The target is Intraflagellar transport protein 122 homolog, from Dreissena polymorpha.

Target sequence: MLLCFAVYKCAVSPTGDRLYITSYYKNKLLTLARDGTLLATYSDPALEWPHGLHVTPAGQVLVCGHRPHTVLQVGWKGESKLATLATKKEGVMWPLSVCYSSTTSSIIVGLDWDNNILVFRVE

Starting binder: GKIIVVEVFKDDDDDDDGDKWYDLFAVVYDKDDNSYEAFSRYVTESEFEDLLEEAESGSEEEKAIFKAFKEAIDSGDFGSVVVVVE

Predicted starting complex, target first:
């Protein structure tokens, strides 16, 4: 639960070999190597005003699109969208933070304008 | 070793007094213990010059961060990337 509240702009891969950074004003997700080399720059209309991100223990990159009300899964290389995990249809509104619980197979999304969270089971 | 990532956004859409504002962001990632710290400030041009002056007596990390901010501002190259300090 603390991961859903605390961290936006930056997350580290499980092995420490990649750093992921959201660029809120440029609507991008940046992927850096361990030596600081820029490996990828990802942009997508579904990733506007990106906020919170989370890297799962399996290396999956989850990111919130604040303005389009989305939660996306981006490939570990940071080059492509693998899935749209949740949208406004599921009740996502102004998402700020996201995390994944492997214990419950759920995505937990923190919302901007209230103290509520949303929990989605992933099949 | 450390990875330093900086981002600067220039905000001069202030219709009351015409001040230049900078949104400053930096991440310092420590490769040895896999930890990071983030810095975020919204400052006027004058406040930035004060911070730049203070950073000259700061840690090597602070010097590197503010040097990168200054270079991005002077060049207009917003969204600047990384100086690795090893």
């Amino acid at each position: 639960m603390l991961l859903c509240f605390a961290v936006y702009k930056c997350a580290v891969s499980p092995t420490g070999d990649r750093l992921y950074i959201t660029s809120y004003y440029k609507n991008k997700l940046l992927t850096l190597a361990r030596d600081g080399t820029l490996l990828a720059t990802y942009s997508d209309p579904a990733l506007e005003w990106p906020h919170g991100l989370h890297v799962t223990p399996a290396g999956q990159v989850l990111v919130c699109g604040h303005r389009p009300h989305t939660v996306l899964q981006v490939g570990w290389k940071g080059e492509s969208k693998l899935a749209t995990l949740a949208t406004k249809k599921e009740g996502v509104m102004w998402p700020l933070s996201v995390c994944y619980s492997s214990t419950t197979s759920s995505i937990i999304v923190g919302l901007d304008w209230d103290n509520n969270i949303l929990v989605f089971r992933v099949e | 070793g450390k990875i330093i990532v900086v981002e600067v956004f220039k905000d001069d859409d202030d219709d009351d007094d015409g001040d230049k504002w900078y949104d400053l962001f930096a991440v310092v990632y420590d490769k040895d213990d896999n930890s990071y710290e983030a810095f975020s400030r919204y400052v006027t041009e004058s406040e930035f010059e004060d911070l730049l002056e203070e950073a000259e007596s700061g840690s090597e990390e602070e010097k590197a961060i503010f040097k990168a901010f200054k270079e991005a501002i002077d060049s207009g190259d917003f969204g600047s990337v990384v100086v690795v300090v090893e």

Nothing here is measured in a lab: every structure and outcome is a computed prediction.

## Step 1: Three charged or aromatic positions

What do binder edits E7->H, F25->E and K31->D do? On the binder's first strand, E7 salt-bridges target K9 and hydrogen-bonds to target S23. F25, on the second, lies against that lysine, while loop residue K31 contacts target R34.

Result: The variant ranks worse, with no reliable placement on the target. Losing both partners of K9 may contribute.

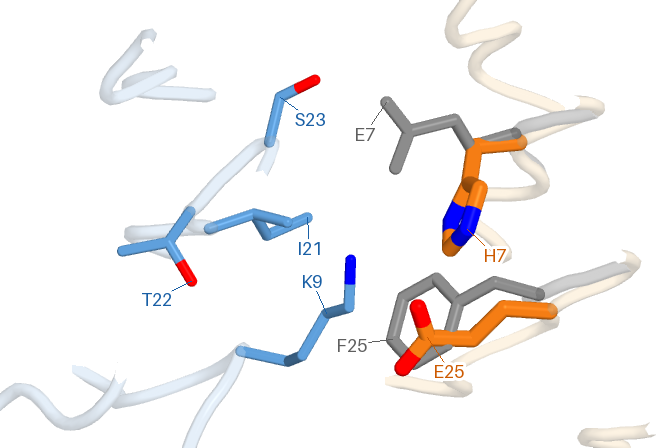
E7->H and F25->E overlaid on the earlier pose near target K9 and S23, with old side chains gray, new ones orange and target residues blue. These views use one predicted model apiece and draw its polar contacts as dashes; the text goes by what most predictions agree on, which may be fewer bonds.

## Step 2: Glycine and histidine

How about I3->G, E7->H and V81->I? I3 rests on target G36, E7 pairs with target K9, and V81 has no regular partner.

Result: This comes out behind the start, its docking uncertain. Glycine removes a packing side chain and may loosen the first strand.

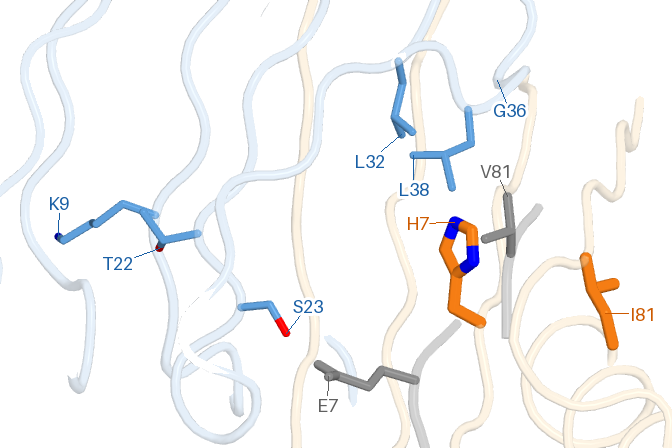
E7->H and V81->I with target K9, S23 and L32.

## Step 3: The first strand

Do V5->L and E7->Q help? V5 touches target I21, and E7 bonds to target K9 and S23.

Result: The pair ranks worse and finds no convincing pose. Glutamine keeps glutamate's size without its charge, so the salt bridge may matter, though leucine could also be responsible.

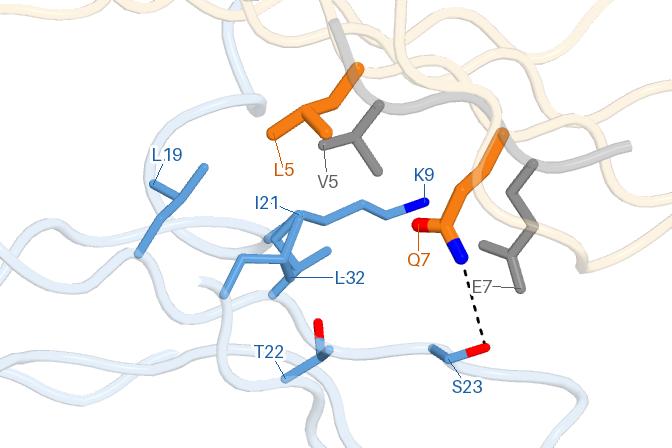
E7->Q and V5->L with target K9, I21 and S23.

## Step 4: Four nonpolar replacements

What follows from I3->V, E7->M, F78->M and V82->A? I3 meets target G36 and E7 target K9. F78 grazes target K26, while V82 makes no lasting contact.

Result: The start stays ahead, and the variant's position is unresolved. Methionine cannot reproduce E7's salt bridge, one possible cost among several.

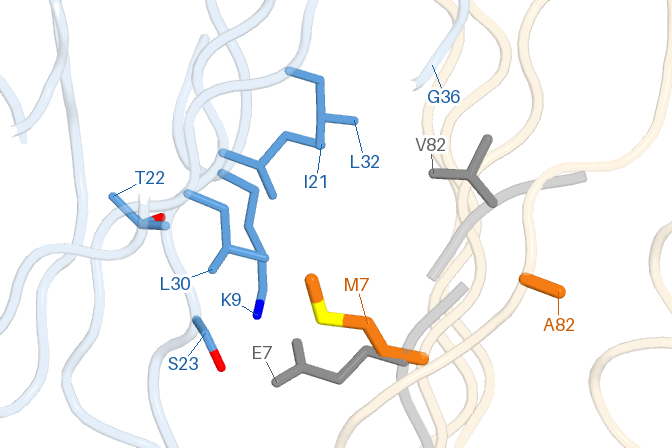
E7->M and V82->A overlaid on the earlier pose near target K9, S23 and L32.

## Step 5: Three hydrogen bonders

What if E7->S, D23->M and Y36->W come together? Besides E7's bonds, D23 hydrogen-bonds to target Y25. Third-strand Y36 bonds to the backbone of target C10 and leans on target V12.

Result: The design ranks worse, again without a dependable pose. Disturbing three polar anchors at once may be too much.

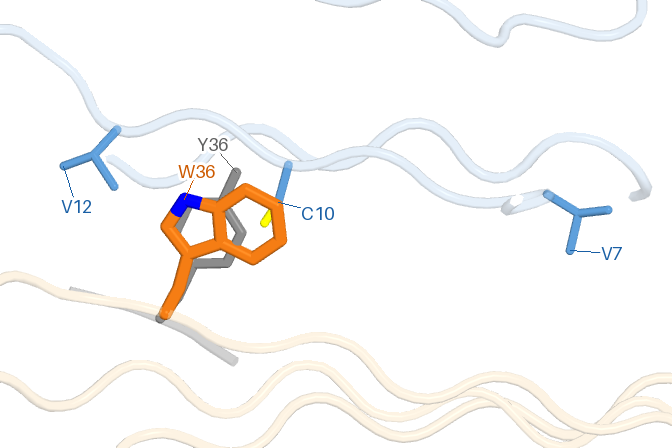
Y36->W with target V7, C10 and V12.

## Step 6: Small changes across the sheet

How do V6->A, E7->D, V27->I and A38->S fare? E7 holds target K9 and S23, and second-strand V27 touches target C10. V6 and A38 lack stable contacts.

Result: The variant ranks better and becomes the incumbent, the design to beat. The binder shifts: D7 hydrogen-bonds to target Y8 and S23 and meets K26, while I27 reaches target Y8, C10 and I21. A shorter acid and a larger hydrophobe plausibly suit this arrangement, which does without the K9 salt bridge.

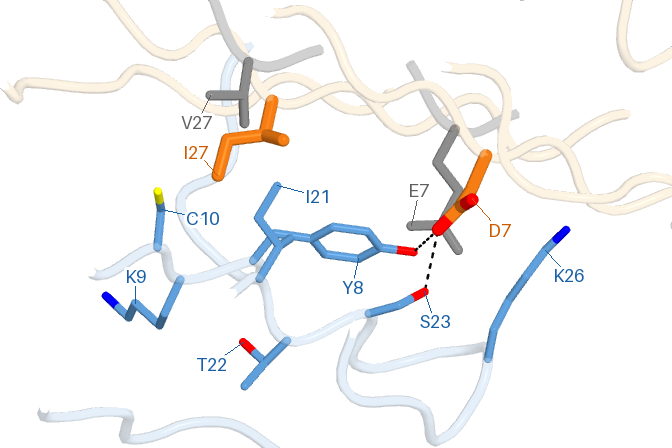
E7->D and V27->I with target Y8, C10, I21, S23 and K26.

## Step 7: Three rings

What happens with F9->V, Y29->I and Y36->F? These binder rings lie against target Y25, L19 and C10, respectively.

Result: This comes out ahead, and all three edits carry forward. I29 packs against target C10 and I21, F36 against K9 and C10, and V9 only brushes the target. Binder N34 gains contacts with target V12 and R34. Isoleucine may fit its nonpolar patch more neatly than tyrosine.

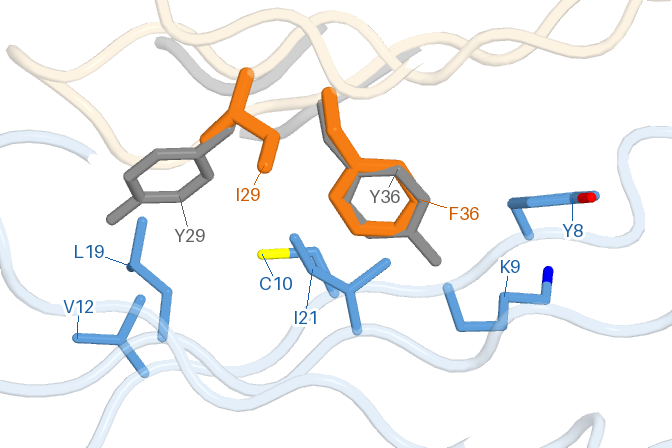
Y29->I and Y36->F with target K9, C10, L19 and I21.

## Step 8: An amide and two aromatics

Are V9->N, I27->F and V82->Y an improvement? V9 skims target Y25 and K26, I27 touches target Y8, K9 and I21, and fourth-strand V82 now meets target L32 and G36.

Result: They rank worse. The pose moves, leaving F27 with only target C10 and Y82 without a steady partner. Binder D7 and F25 lose contacts with target Y8, suggesting that the added bulk displaces the sheet.

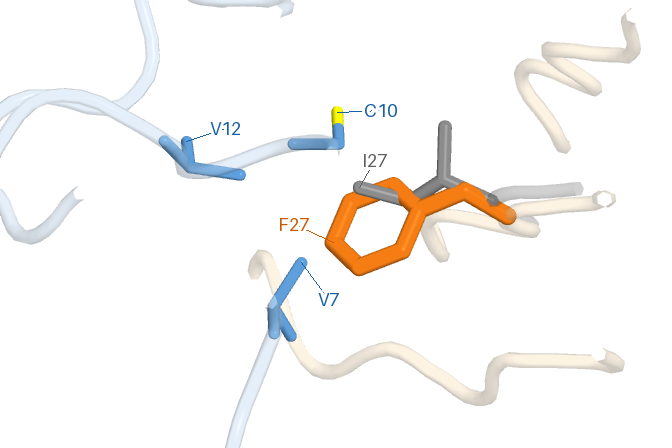
I27->F, with the old binder overlaid on the new pose, near target V7, C10 and V12.

## Step 9: Loop and later strands

Where do D32->N, F36->W and V82->I lead? Loop residue D32 has no consistent contact, F36 covers target K9 and C10, and V82 meets target L32 and G36.

Result: The trio ranks better and takes over as incumbent. W36 keeps both partners, I82 reaches target L38, and binder D7 gains a backbone hydrogen bond to target Y8. Larger side chains may improve packing. Tryptophan also appeared in step 5, so its value may depend on its surroundings.

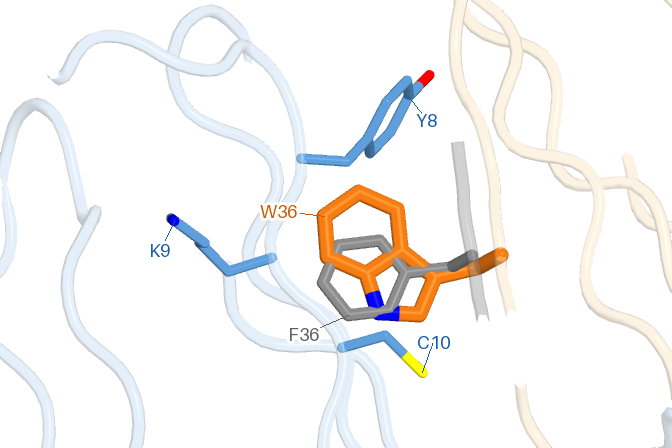
F36->W with target Y8, K9 and C10.

## Step 10: Around the target's Y8

What do V5->F, A6->S and F25->H change? V5 and A6 lightly touch target Y8. F25 packs against target V7, Y8 and Y25, with a backbone hydrogen bond to Y8.

Result: The incumbent stays ahead. F5 packs against target Y8, I21 and L30, but H25 loses V7, and both H25 and D7 lack the earlier backbone bonds to Y8. Extra packing apparently does not make up for them.

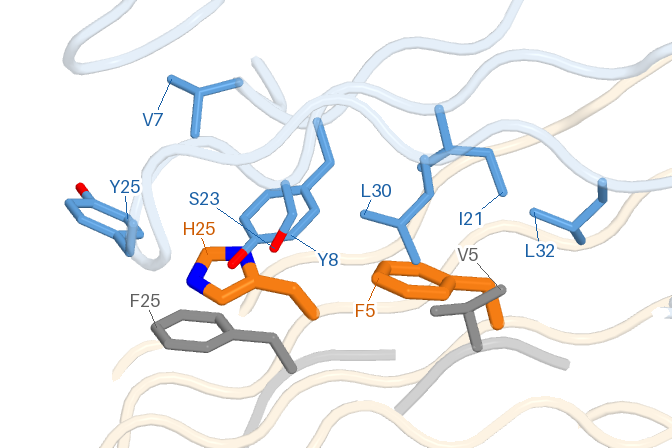
F25->H and V5->F with target V7, Y8, I21 and Y25.

## Step 11: Threonine and leucine

How does the binder take V5->T and F25->L? V5 skirts target Y8, I21, L30 and L32, while F25 spans target V7, Y8 and Y25.

Result: It ranks far worse. L25 retains only target Y25, and binder D7 and I27 lose interactions with Y8. Leucine may be unable to replace the broad phenyl ring, though threonine's share is unknown.

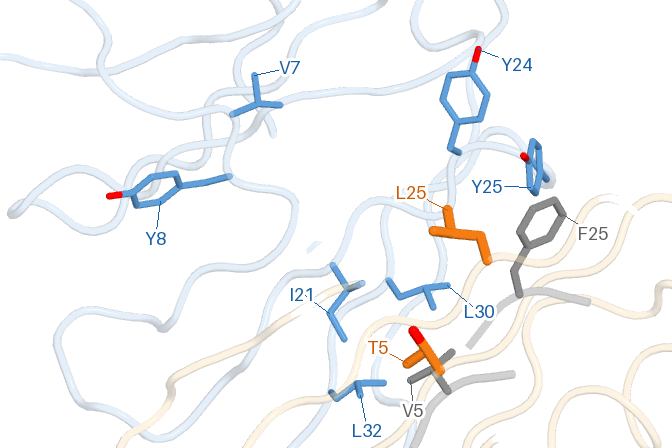
F25->L and V5->T with target V7, Y8, I21 and Y25.

## Step 12: Near the target's R34

What about I3->Q and N34->E? I3 sits on target G36, and N34 touches target V12 and hydrogen-bonds to target R34.

Result: The variant falls far behind, with no trustworthy pose. An acid near arginine looks attractive, but glutamate's length or the loss of nonpolar I3 may outweigh that.

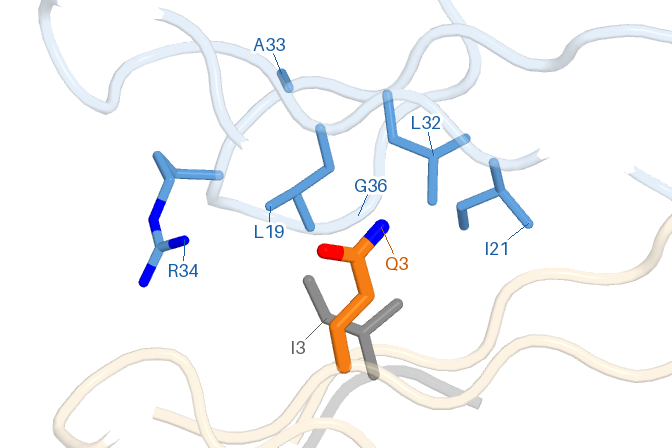
I3->Q overlaid on the earlier pose near target L32, R34 and G36.

## Step 13: The first two strands

How do A6->W, D7->L, F25->M and I27->V compare? All four old residues touch target Y8, and D7 also hydrogen-bonds to target S23.

Result: They rank far worse, and the docking becomes uncertain. Leucine cannot make D7's side-chain bonds, and changing so many neighbors of Y8 probably disrupts the fit.

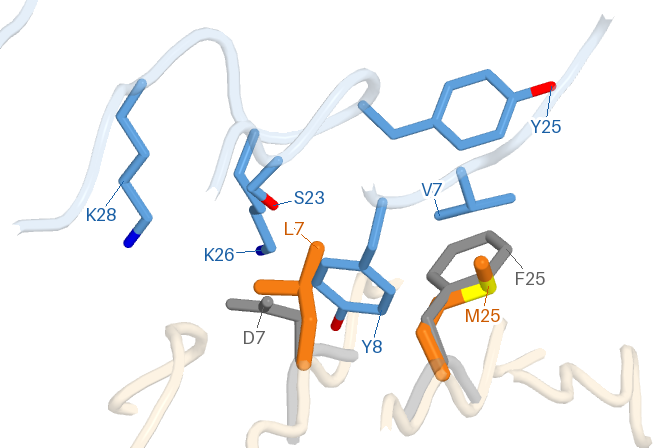
F25->M and D7->L overlaid on the earlier pose near target Y8, S23 and Y25.

## Step 14: Near the binder's end

What comes of S80->D and V85->I? Loop residue S80 hydrogen-bonds to target K28, while V85 has no persistent contact.

Result: The pair comes out ahead and is kept. D80 takes over the hydrogen bonds to target Y8 and S23 from D7, which now salt-bridges target K26. Binder A6 adds a backbone bond to Y8. Since I85 gains no partner, the likelier explanation is two acids sharing the polar work.

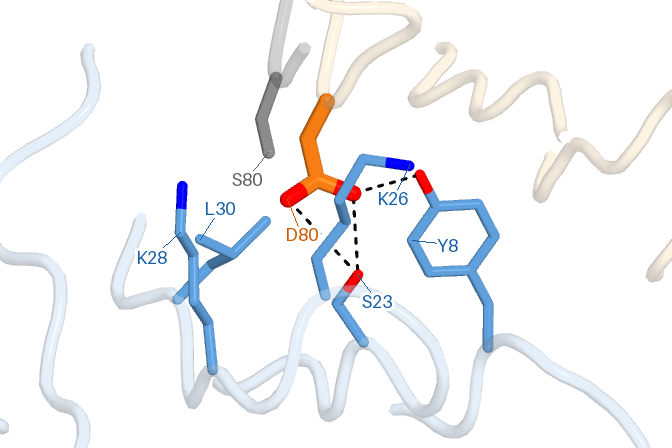
S80->D with target Y8, S23, K26 and L30.

## Step 15: Charge and bulk

What is the effect of D7->N, I27->F and S38->Y? D7 engages target Y8 and K26, I27 touches Y8, and S38 just reaches target A6.

Result: The design ranks far worse. N7 loses the salt bridge, F27 leaves target Y8, and binder W36 loses its hydrogen bond to target C10. Both lost charge and crowding could contribute.

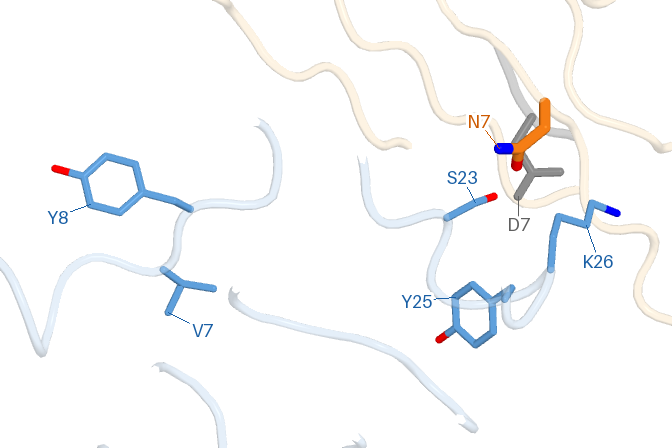
D7->N with target Y8, S23 and K26.

## Step 16: Positions 8 and 36

What do V8->T and W36->L bring? V8 brushes target K26. W36 covers target K9 and C10 and hydrogen-bonds to the C10 backbone.

Result: This comes out far behind. T8 has no steady contact and L36 scarcely reaches C10. Leucine lacks tryptophan's broad face and ring NH, which probably explains much of the drop.

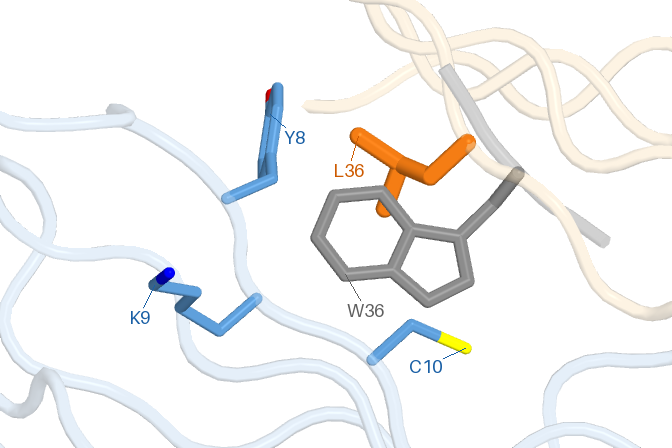
W36->L with target Y8, K9 and C10.

## What this target wants

The best design comes from step 14 and includes the edits of steps 6, 7 and 9. It ranks far better than the start, with a confidently predicted interface.

Final binder: GKIIVADVVKDDDDDDDGDKWYDLFAIVIDKNDNSWESFSRYVTESEFEDLLEEAESGSEEEKAIFKAFKEAIDSGDFGDVIVVIE

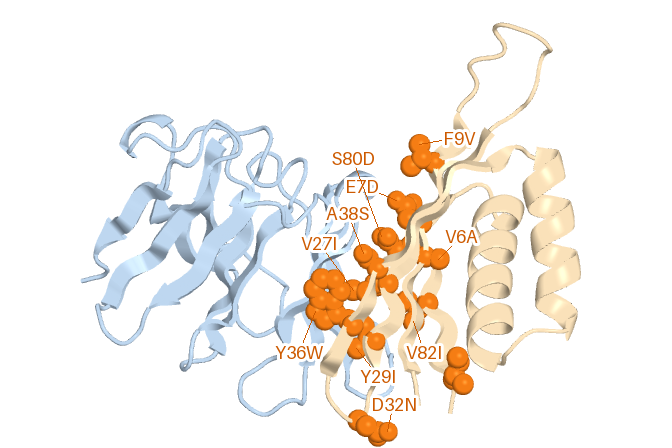
The final complex, with the target pale blue, the binder pale orange and side chains changed from the start as orange spheres.

The predictions favor a binder built around target Y8, with backbone hydrogen bonds from binder positions 6 and 7 and packing from V5 and I27. They favor short acids nearby: D7 for target K26, and D80 for target Y8 and S23.

Aromatics suit two positions, F25 against target V7 and Y25, and W36 against target K9 and C10. Isoleucine suits binder positions 3, 29 and 82, covering nonpolar target residues such as G36, I21 and L38. Binder N34 supplies an amide for target R34.

The predictions argue against neutralizing position 7, replacing F25 or I3, putting phenylalanine at 27, or shrinking W36 to leucine. Every step combines edits, so these preferences remain inferences about individual residues.